# Designing a minibinder against a Glycomyces acyl carrier protein

The target is an acyl carrier protein from Glycomyces, or possibly one domain of it.

Target sequence: MHVRVRFAAPAERIAAGISAADGVVEAIDEDRRLLVLGGSDPLTMAAFLCMFDVDFELLDAGPVPDALHTVENRCRKASKSLQS

Starting binder: SPVKDAILEKMALMITVQEIFIDALDEIDGDEAEELRKEAKKLLRKFKKSAKDVANGDDDDEEAKKVLKKLRKDQKAFFAKFFKFERKRRAKKS

Modelled complex:
């Protein structure tokens, strides 16, 4: 399965987060990049995207939006368990 | 400390993400998947220990930032290995 993600950032800010294994970065313009990420498991793909420090928009992502909600919910629970 | 609170929030994200990857590897058979799973669990233990150290107030803000930066670098290296493995597995699946 492939996920298309639009980042509002130049390639330099994206390149550090992308492995050579399955990521292809294409320029939209000077300040925006399109990432095409391949994978078999929507949850690991969503979790990986959450580790970027740049806002992103999912364009053609199949089950990944639902997986993002799952990741966010788990993070919220984990953060609360660390609070007093 | 707002700085430590922000660092702990990022560490919680890293821990949650790492657990998701371990769960994914638990579903995959083979020696390479087992080796990756062992590496992922070792890294998870490192994340949890560091988060406890920060939460207990042992580090100042500057030291906590350095720890987070190092842990993020370690996790990025793991991601590269995971997706390389998954690509090879996908190509060989019959």

All structures and effects on binding here are computed rather than measured, so they may be mistaken.

## Round 1: V54I/R72K

Binder V54, in helix 2, has no lasting contact with the target. R72, in helix 3, hydrogen-bonds to the backbone of target M51 and forms a salt bridge with target D53.

V54I/R72K is expected to make little difference, and the starting binder remains the parent sequence. I54 stays off the interface, while K72 keeps the salt bridge without the hydrogen bond, suggesting that this bond is dispensable.

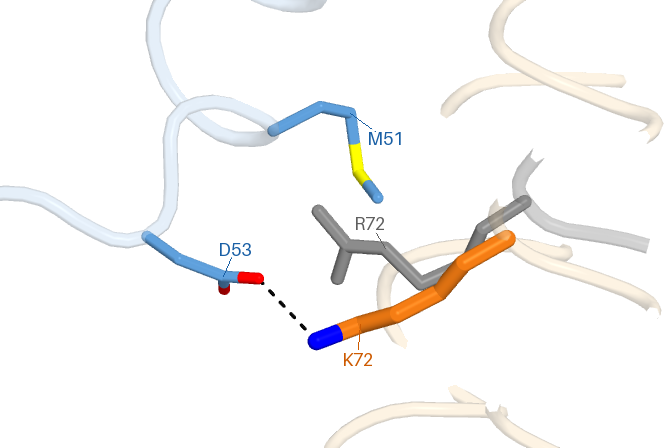
Binder R72K beside target M51 and D53, with the old side chain gray, the new one orange and target residues blue. Here and below, any dashes link polar atoms that lie close in one sampled model; a bond that most other predictions lack is treated as absent in the text.

## Round 2: R72K/K84R

R72K again replaces the arginine that meets target M51 and D53, now alongside K84R at a helix 3 position with no steady partner.

The pair is predicted to be neutral and is not kept. K72 still pairs with target D53, and R84 finds no partner. Both mutations preserve positive charge, which may be why so little changes.

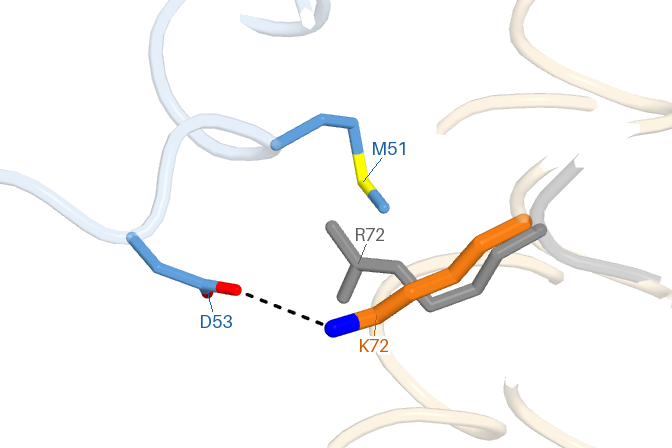
Binder R72K with target M51 and D53.

## Round 3: R72K/R90N

Here R72K comes with R90N, further along helix 3. The two original arginines form salt bridges with target D53 and D22, respectively.

Predicted binding is about the same, so the parent sequence stays. This time K72 holds no steady contact, and N90 only grazes target S40. Neither salt bridge seems essential here, perhaps because water competes well for surface charges.

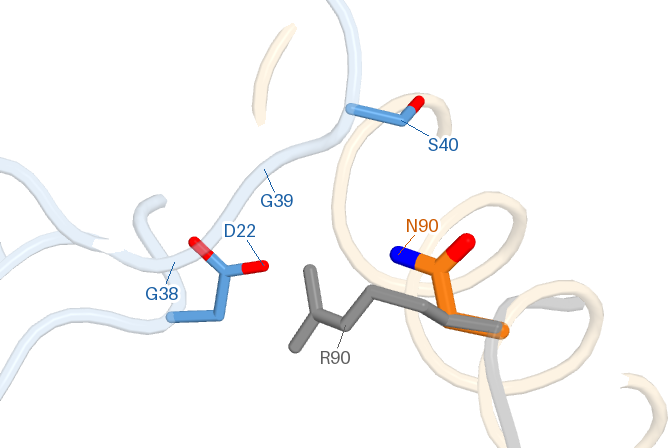
Binder R90N with target D22, G38, G39 and S40.

## Round 4: I20H

Binder I20, in helix 1, rests against target L43, T44 and A47. I20H replaces its branched hydrocarbon with a polar ring.

The mutation is expected to hurt greatly and is dropped. The binder can no longer be placed reliably, so there are no new contacts to interpret. A likely cause is the cost of burying histidine's nitrogens against a mostly nonpolar patch.

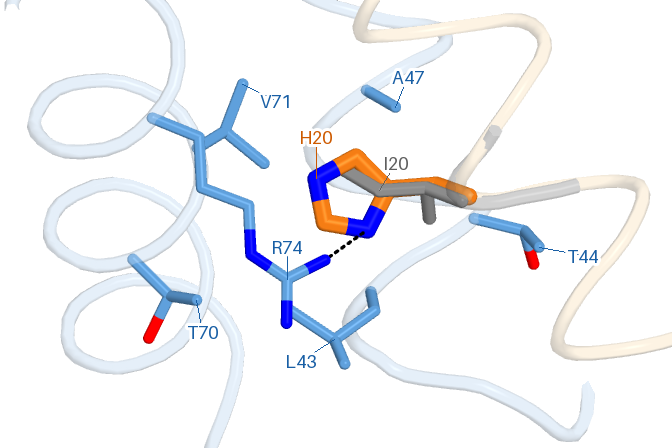
Binder I20H among target L43, T44, A47, V71 and R74.

## Round 5: V17R/F79I

Binder V17, in helix 1, touches target A47 and M51, while F79, in helix 3, lies against target F48 and M51. V17R introduces a charge, and F79I removes an aromatic ring.

Together they are expected to hurt, and neither is kept. R17 retains valine's partners, but I79 loses target F48. Binder L13 also loses target C50 and M51, although I20 gains target V71 and K76 gains target M51. The charge on a nonpolar surface, the missing ring or both could be responsible.

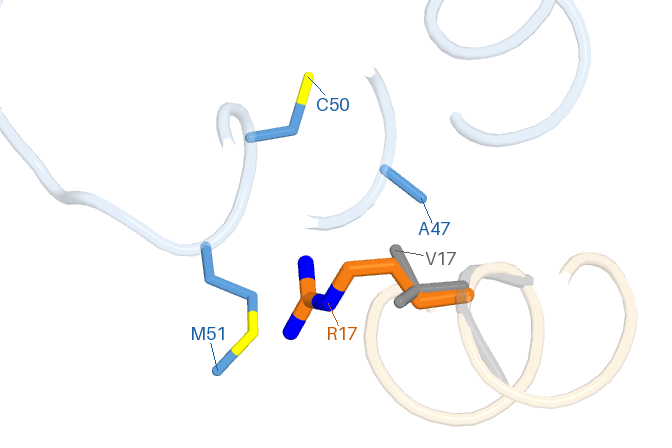
Binder V17R with target A47, C50 and M51.

## Round 6: A12V/E86S

A12V enlarges a helix 1 residue that touches target A78 and S79. E86S shortens a helix 3 residue that hydrogen-bonds to the backbone of target S40.

No clear change is expected, and the parent sequence is retained. V12 adds target C75 and L82 to its partners, but S86 makes no steady contact and binder R72 loses its salt bridge to target D53. Gains and losses may cancel, or each may be small.

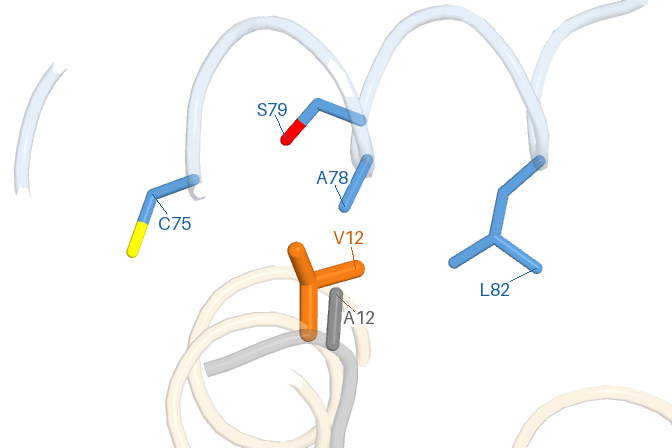
Binder A12V with target C75, A78, S79 and L82.

## Round 7: F83H

Binder F83, in helix 3, sits against target A21 and F48. F83H keeps a flat ring but adds nitrogens capable of hydrogen bonding.

This is expected to help, and the variant becomes the parent sequence. H83 keeps both partners, reaches target D22 and hydrogen-bonds to the backbone of target A20. Binder R87 gains a salt bridge with target D22, and K76 now touches target A16. Histidine probably suits this site because it finds a polar partner while preserving the ring's packing.

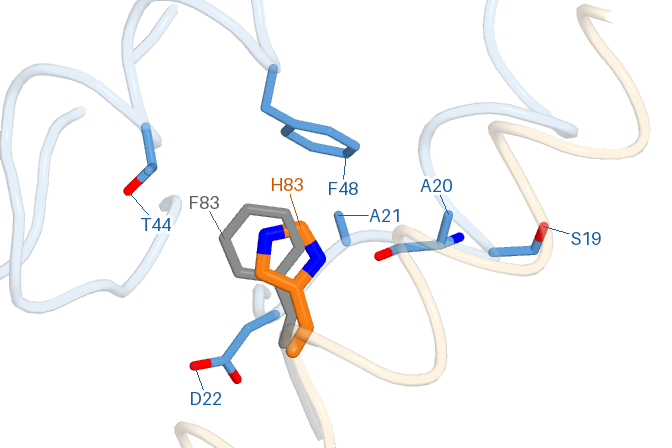
Binder F83H with target A20, A21, D22 and F48.

## Round 8: L13Y/K76N

L13Y puts a larger, aromatic side chain in helix 1, where leucine contacts target C50, M51 and C75. K76N shortens and neutralizes the helix 3 residue touching target A16.

The combination is expected to help, so both mutations enter the parent sequence. Of leucine's partners, Y13 keeps only C75, while N76 brushes target A16, G17 and A20. Binder E86 loses a hydrogen bond to target S40, though the one to its backbone remains. These contacts do not explain the gain, and neither mutation can be credited alone.

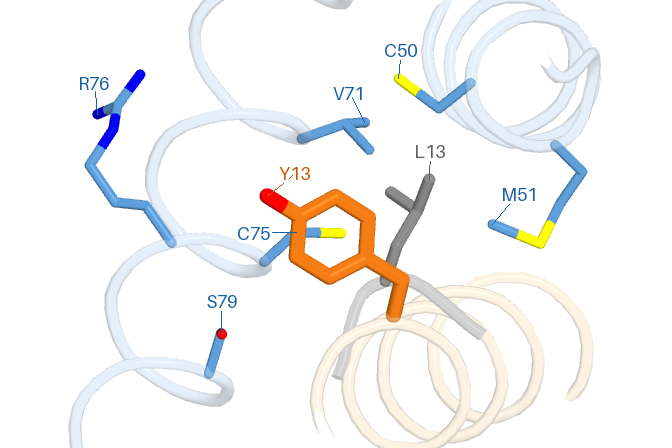
Binder L13Y with target C50, M51, C75, R76 and S79.

## Round 9: F82Y/E86Y

This round places two tyrosines in helix 3. Binder F82 only skims target T44, whereas E86 lies against target G39 and S40 and hydrogen-bonds to the S40 backbone.

The pair is expected to hurt and is set aside. Y82 settles against target T44 and Y86 hydrogen-bonds to target S40, but binder R90 loses its salt bridge with target D22. A bulky ring may fit this target loop less well than a carboxylate, though F82Y could also contribute.

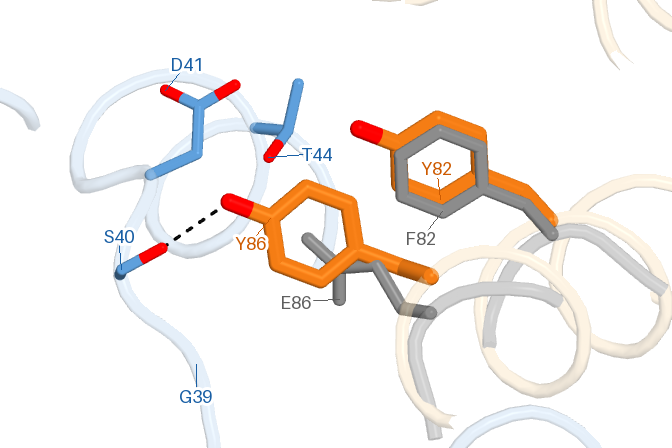
Binder F82Y/E86Y with target G39, S40, D41 and T44.

## Round 10: Y13L/H83F

Y13L/H83F restores two starting residues while leaving N76 in place. Binder Y13 touches target C75, and H83 contacts target A21, D22 and F48 while bonding to the target A20 backbone.

The reversal is expected to hurt substantially, so Y13 and H83 stay. L13 regains target C50 and M51, but F83 gives up the hydrogen bond and the D22 contact, and binder R90 loses its salt bridge. This agrees with round 7 on the value of H83, while the share due to Y13 remains uncertain.

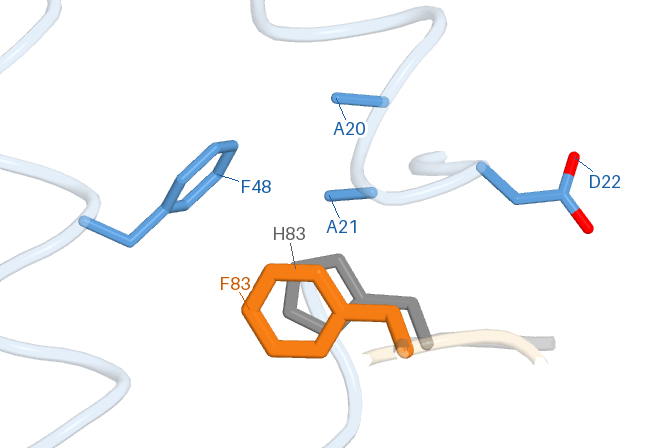
Binder H83F with target A20, A21, D22 and F48.

## Round 11: Y13V/V17F

These mutations move aromatic bulk one turn along helix 1. In the parent sequence, Y13 meets target C75, and V17 meets target A47 and M51.

The exchange is expected to hurt badly and is discarded. V13 keeps target C75, and F17 spreads over target A47, C50, M51, V71 and C75. However, binder I20 loses target V71, A80 loses target A20, and R72 loses its backbone partner, target M51. The large ring may shift how both helices sit, or the tyrosine may be missed.

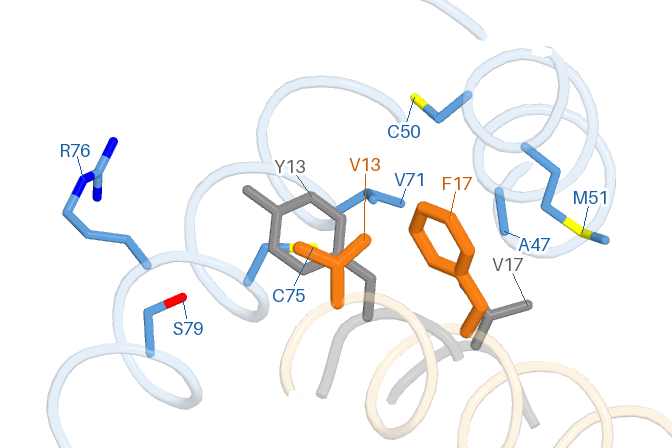
Binder Y13V/V17F with target A47, C50, M51, V71 and C75.

## Round 12: M14V/F82Q

Binder M14, in helix 1, lightly touches target M51, and F82, in helix 3, lightly touches target T44. M14V shortens one side chain, and F82Q makes the other polar.

This pair is expected to hurt a great deal, and the parent sequence stands. Neither new residue holds a target contact. Binder I20 loses target T44, A80 loses target A20, and R72 loses its hydrogen bond to target M51. One or both original residues may support the interface by positioning their neighbors.

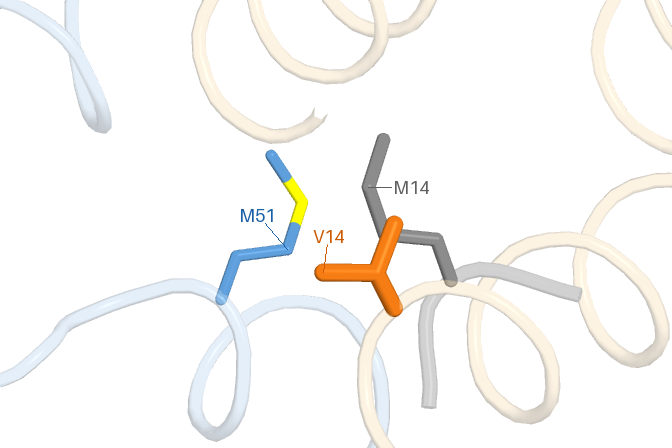
Binder M14V beside target M51.

## Round 13: D5P/E86D

D5P introduces proline near the start of helix 1, where aspartate has no steady target contact. E86D trims one methylene from the helix 3 residue that contacts target G39 and S40 and bonds to the S40 backbone.

The two are expected to help greatly and are carried forward. The P5 backbone hydrogen-bonds to target Q83, which binder L8 now touches too. D86 bonds to both the backbone and side chain of target S40, and binder R90 settles against target G39 and S40. Proline may steady the start of the helix, and the shorter acid may fit the loop more closely, but their contributions cannot be separated.

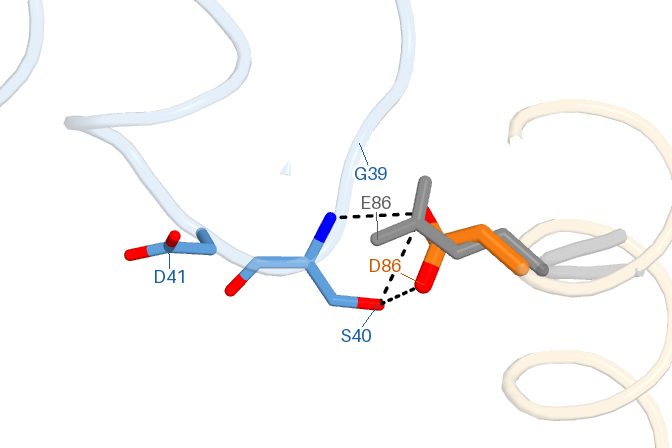
Binder E86D with target G39, S40 and D41.

## Round 14: I20W/A80I

Both mutations add bulk. Binder I20, in helix 1, nestles among target L43, T44, A47 and V71, and A80, in helix 3, touches target A20.

Enlarging them is expected to hurt severely, and the variant is dropped. No dependable bound arrangement emerges. Crowding at either site is plausible, and together with round 4 this suggests that position 20 accommodates rings poorly.

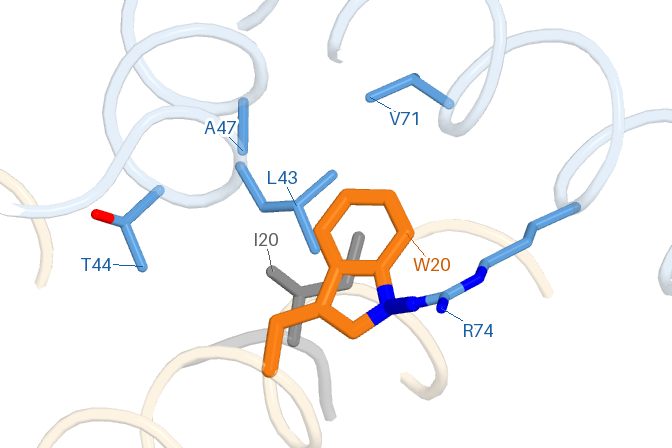
Binder I20W with target L43, T44, A47, V71 and R74.

## Round 15: M14F

In the current parent sequence, M14 of helix 1 rests against target M51. M14F trades its flexible chain for a rigid ring.

The expected effect is negligible, so methionine stays. F14 keeps the same partner, and small shifts occur elsewhere, with binder E9 gaining target S79 and A12 losing target L82. Either large nonpolar side chain appears to serve here.

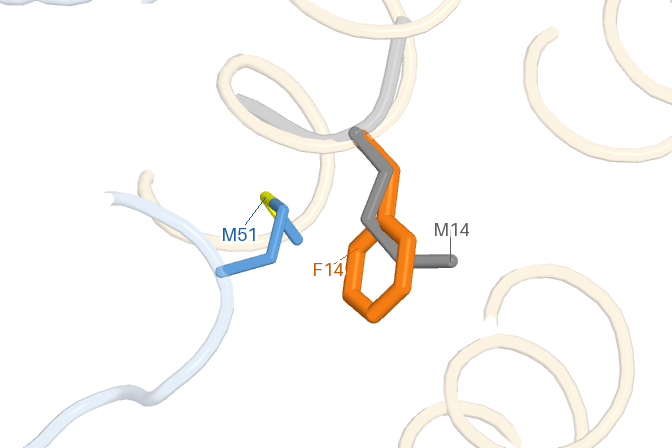
Binder M14F beside target M51.

## Round 16: K10Q/F79V

K10Q neutralizes a helix 1 lysine that forms a salt bridge with target D53. F79V shrinks the helix 3 residue lying against target F48 and M51.

These changes are expected to hurt and are not adopted. Q10 has no steady partner, and binder R72 loses its bonds to target M51 and D53. V79 keeps its partners but presumably covers them less fully. As in round 5, losing the F79 ring accompanies a poorer prediction, although lost charge pairing could also explain this one.

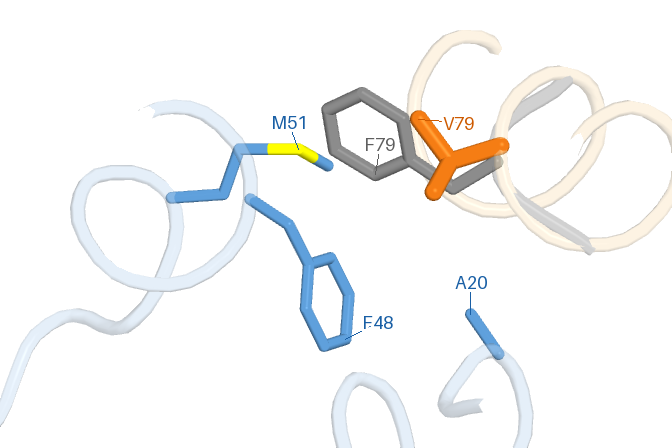
Binder F79V with target A20, F48 and M51.

## Round 17: Y13H/R89Y

Y13H puts a smaller, more polar ring at the helix 1 position touching target C75. R89Y replaces a helix 3 arginine that just reaches target S40.

The pair is expected to hurt considerably, leaving the parent sequence unchanged. Both new residues keep the old contacts, but binder H83 loses target F48, and binder M14 and R72 lose their hold on target M51. Tyrosine 13 may help seat the binder, since every variant replacing it fares much worse, though each also carries a second mutation.

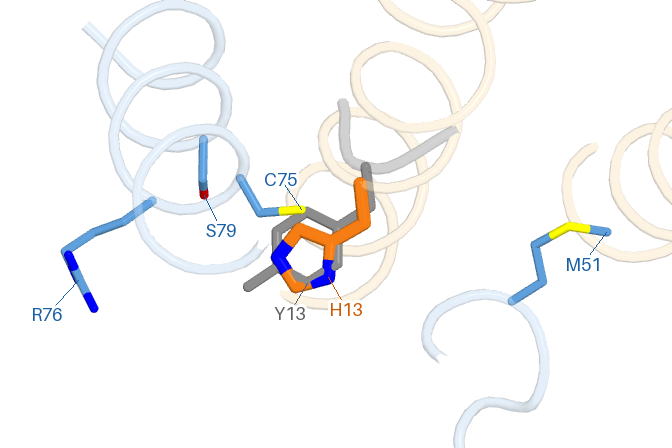
Binder Y13H with target M51, C75, R76 and S79.

## Round 18: T16V/R72K

T16V swaps a hydroxyl for a methyl in helix 1, where threonine contacts target R74 and C75. R72K replaces the helix 3 arginine bonded to target M51 and D53.

Binding is expected to stay about level, and neither mutation is kept. V16 has the same partners as threonine, and K72 retains only the salt bridge. Shape probably matters more than the hydroxyl at position 16.

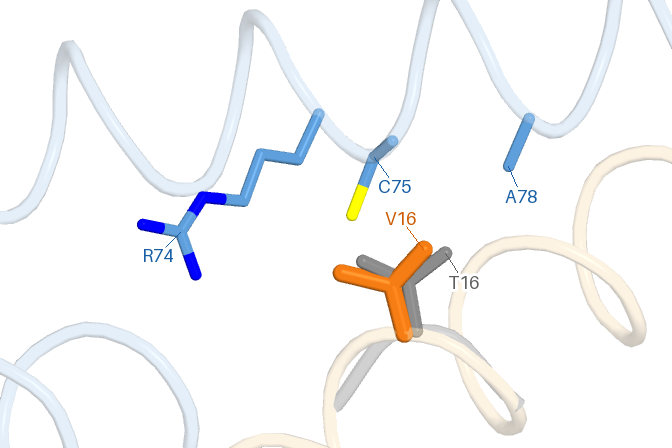
Binder T16V with target R74, C75 and A78.

## The best design

The best design comes from round 13 and carries D5P/L13Y/K76N/F83H/E86D. It is predicted to bind far better than the starting binder, and its interface is modelled with confidence.

Final sequence: SPVKPAILEKMAYMITVQEIFIDALDEIDGDEAEELRKEAKKLLRKFKKSAKDVANGDDDDEEAKKVLKKLRKDQNAFFAKFHKFDRKRRAKKS

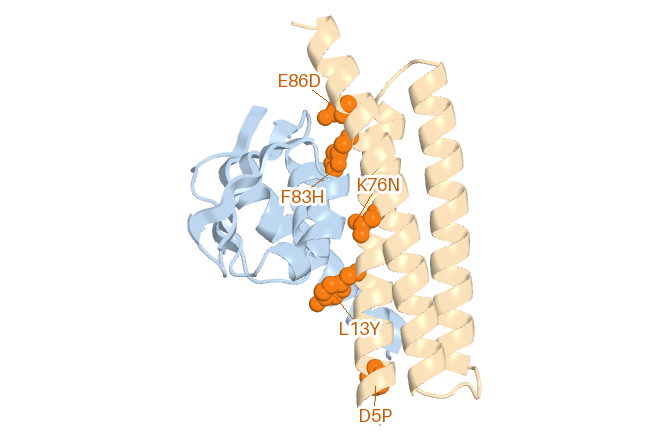
The whole final complex, with the target pale blue, the binder pale orange and side chains that differ from the start as orange spheres.

## What this target wants from a binder

The predictions favor a largely nonpolar center, formed by binder helices 1 and 3, over target A47, F48, M51, V71 and C75. They prefer compact aliphatic side chains at binder positions 17 and 20 and aromatic rings at 13 and 79. The evidence is most direct for I20, while that for Y13, V17 and F79 comes from paired mutations. Position 14 accepts methionine or phenylalanine, and position 16 accepts threonine or valine.

Around this center, the predictions favor short-reaching hydrogen bonds. Binder H83, bonded to the backbone of target A20, is the clearest case. D86 at target S40 and P5 at target Q83 are favored as a pair. Some salt bridges seem more negotiable, since binder position 72 accepts lysine and the starting binder also tolerates asparagine at 90.

The predictions argue against histidine at binder position 20. With less certainty about the individual mutation, they also disfavor added bulk at 17, 20, 80 or 86, a positive charge at 17, smaller residues at 13 or 79, and trimming the nonpolar side chains at 14 and 82, however lightly they touch the target.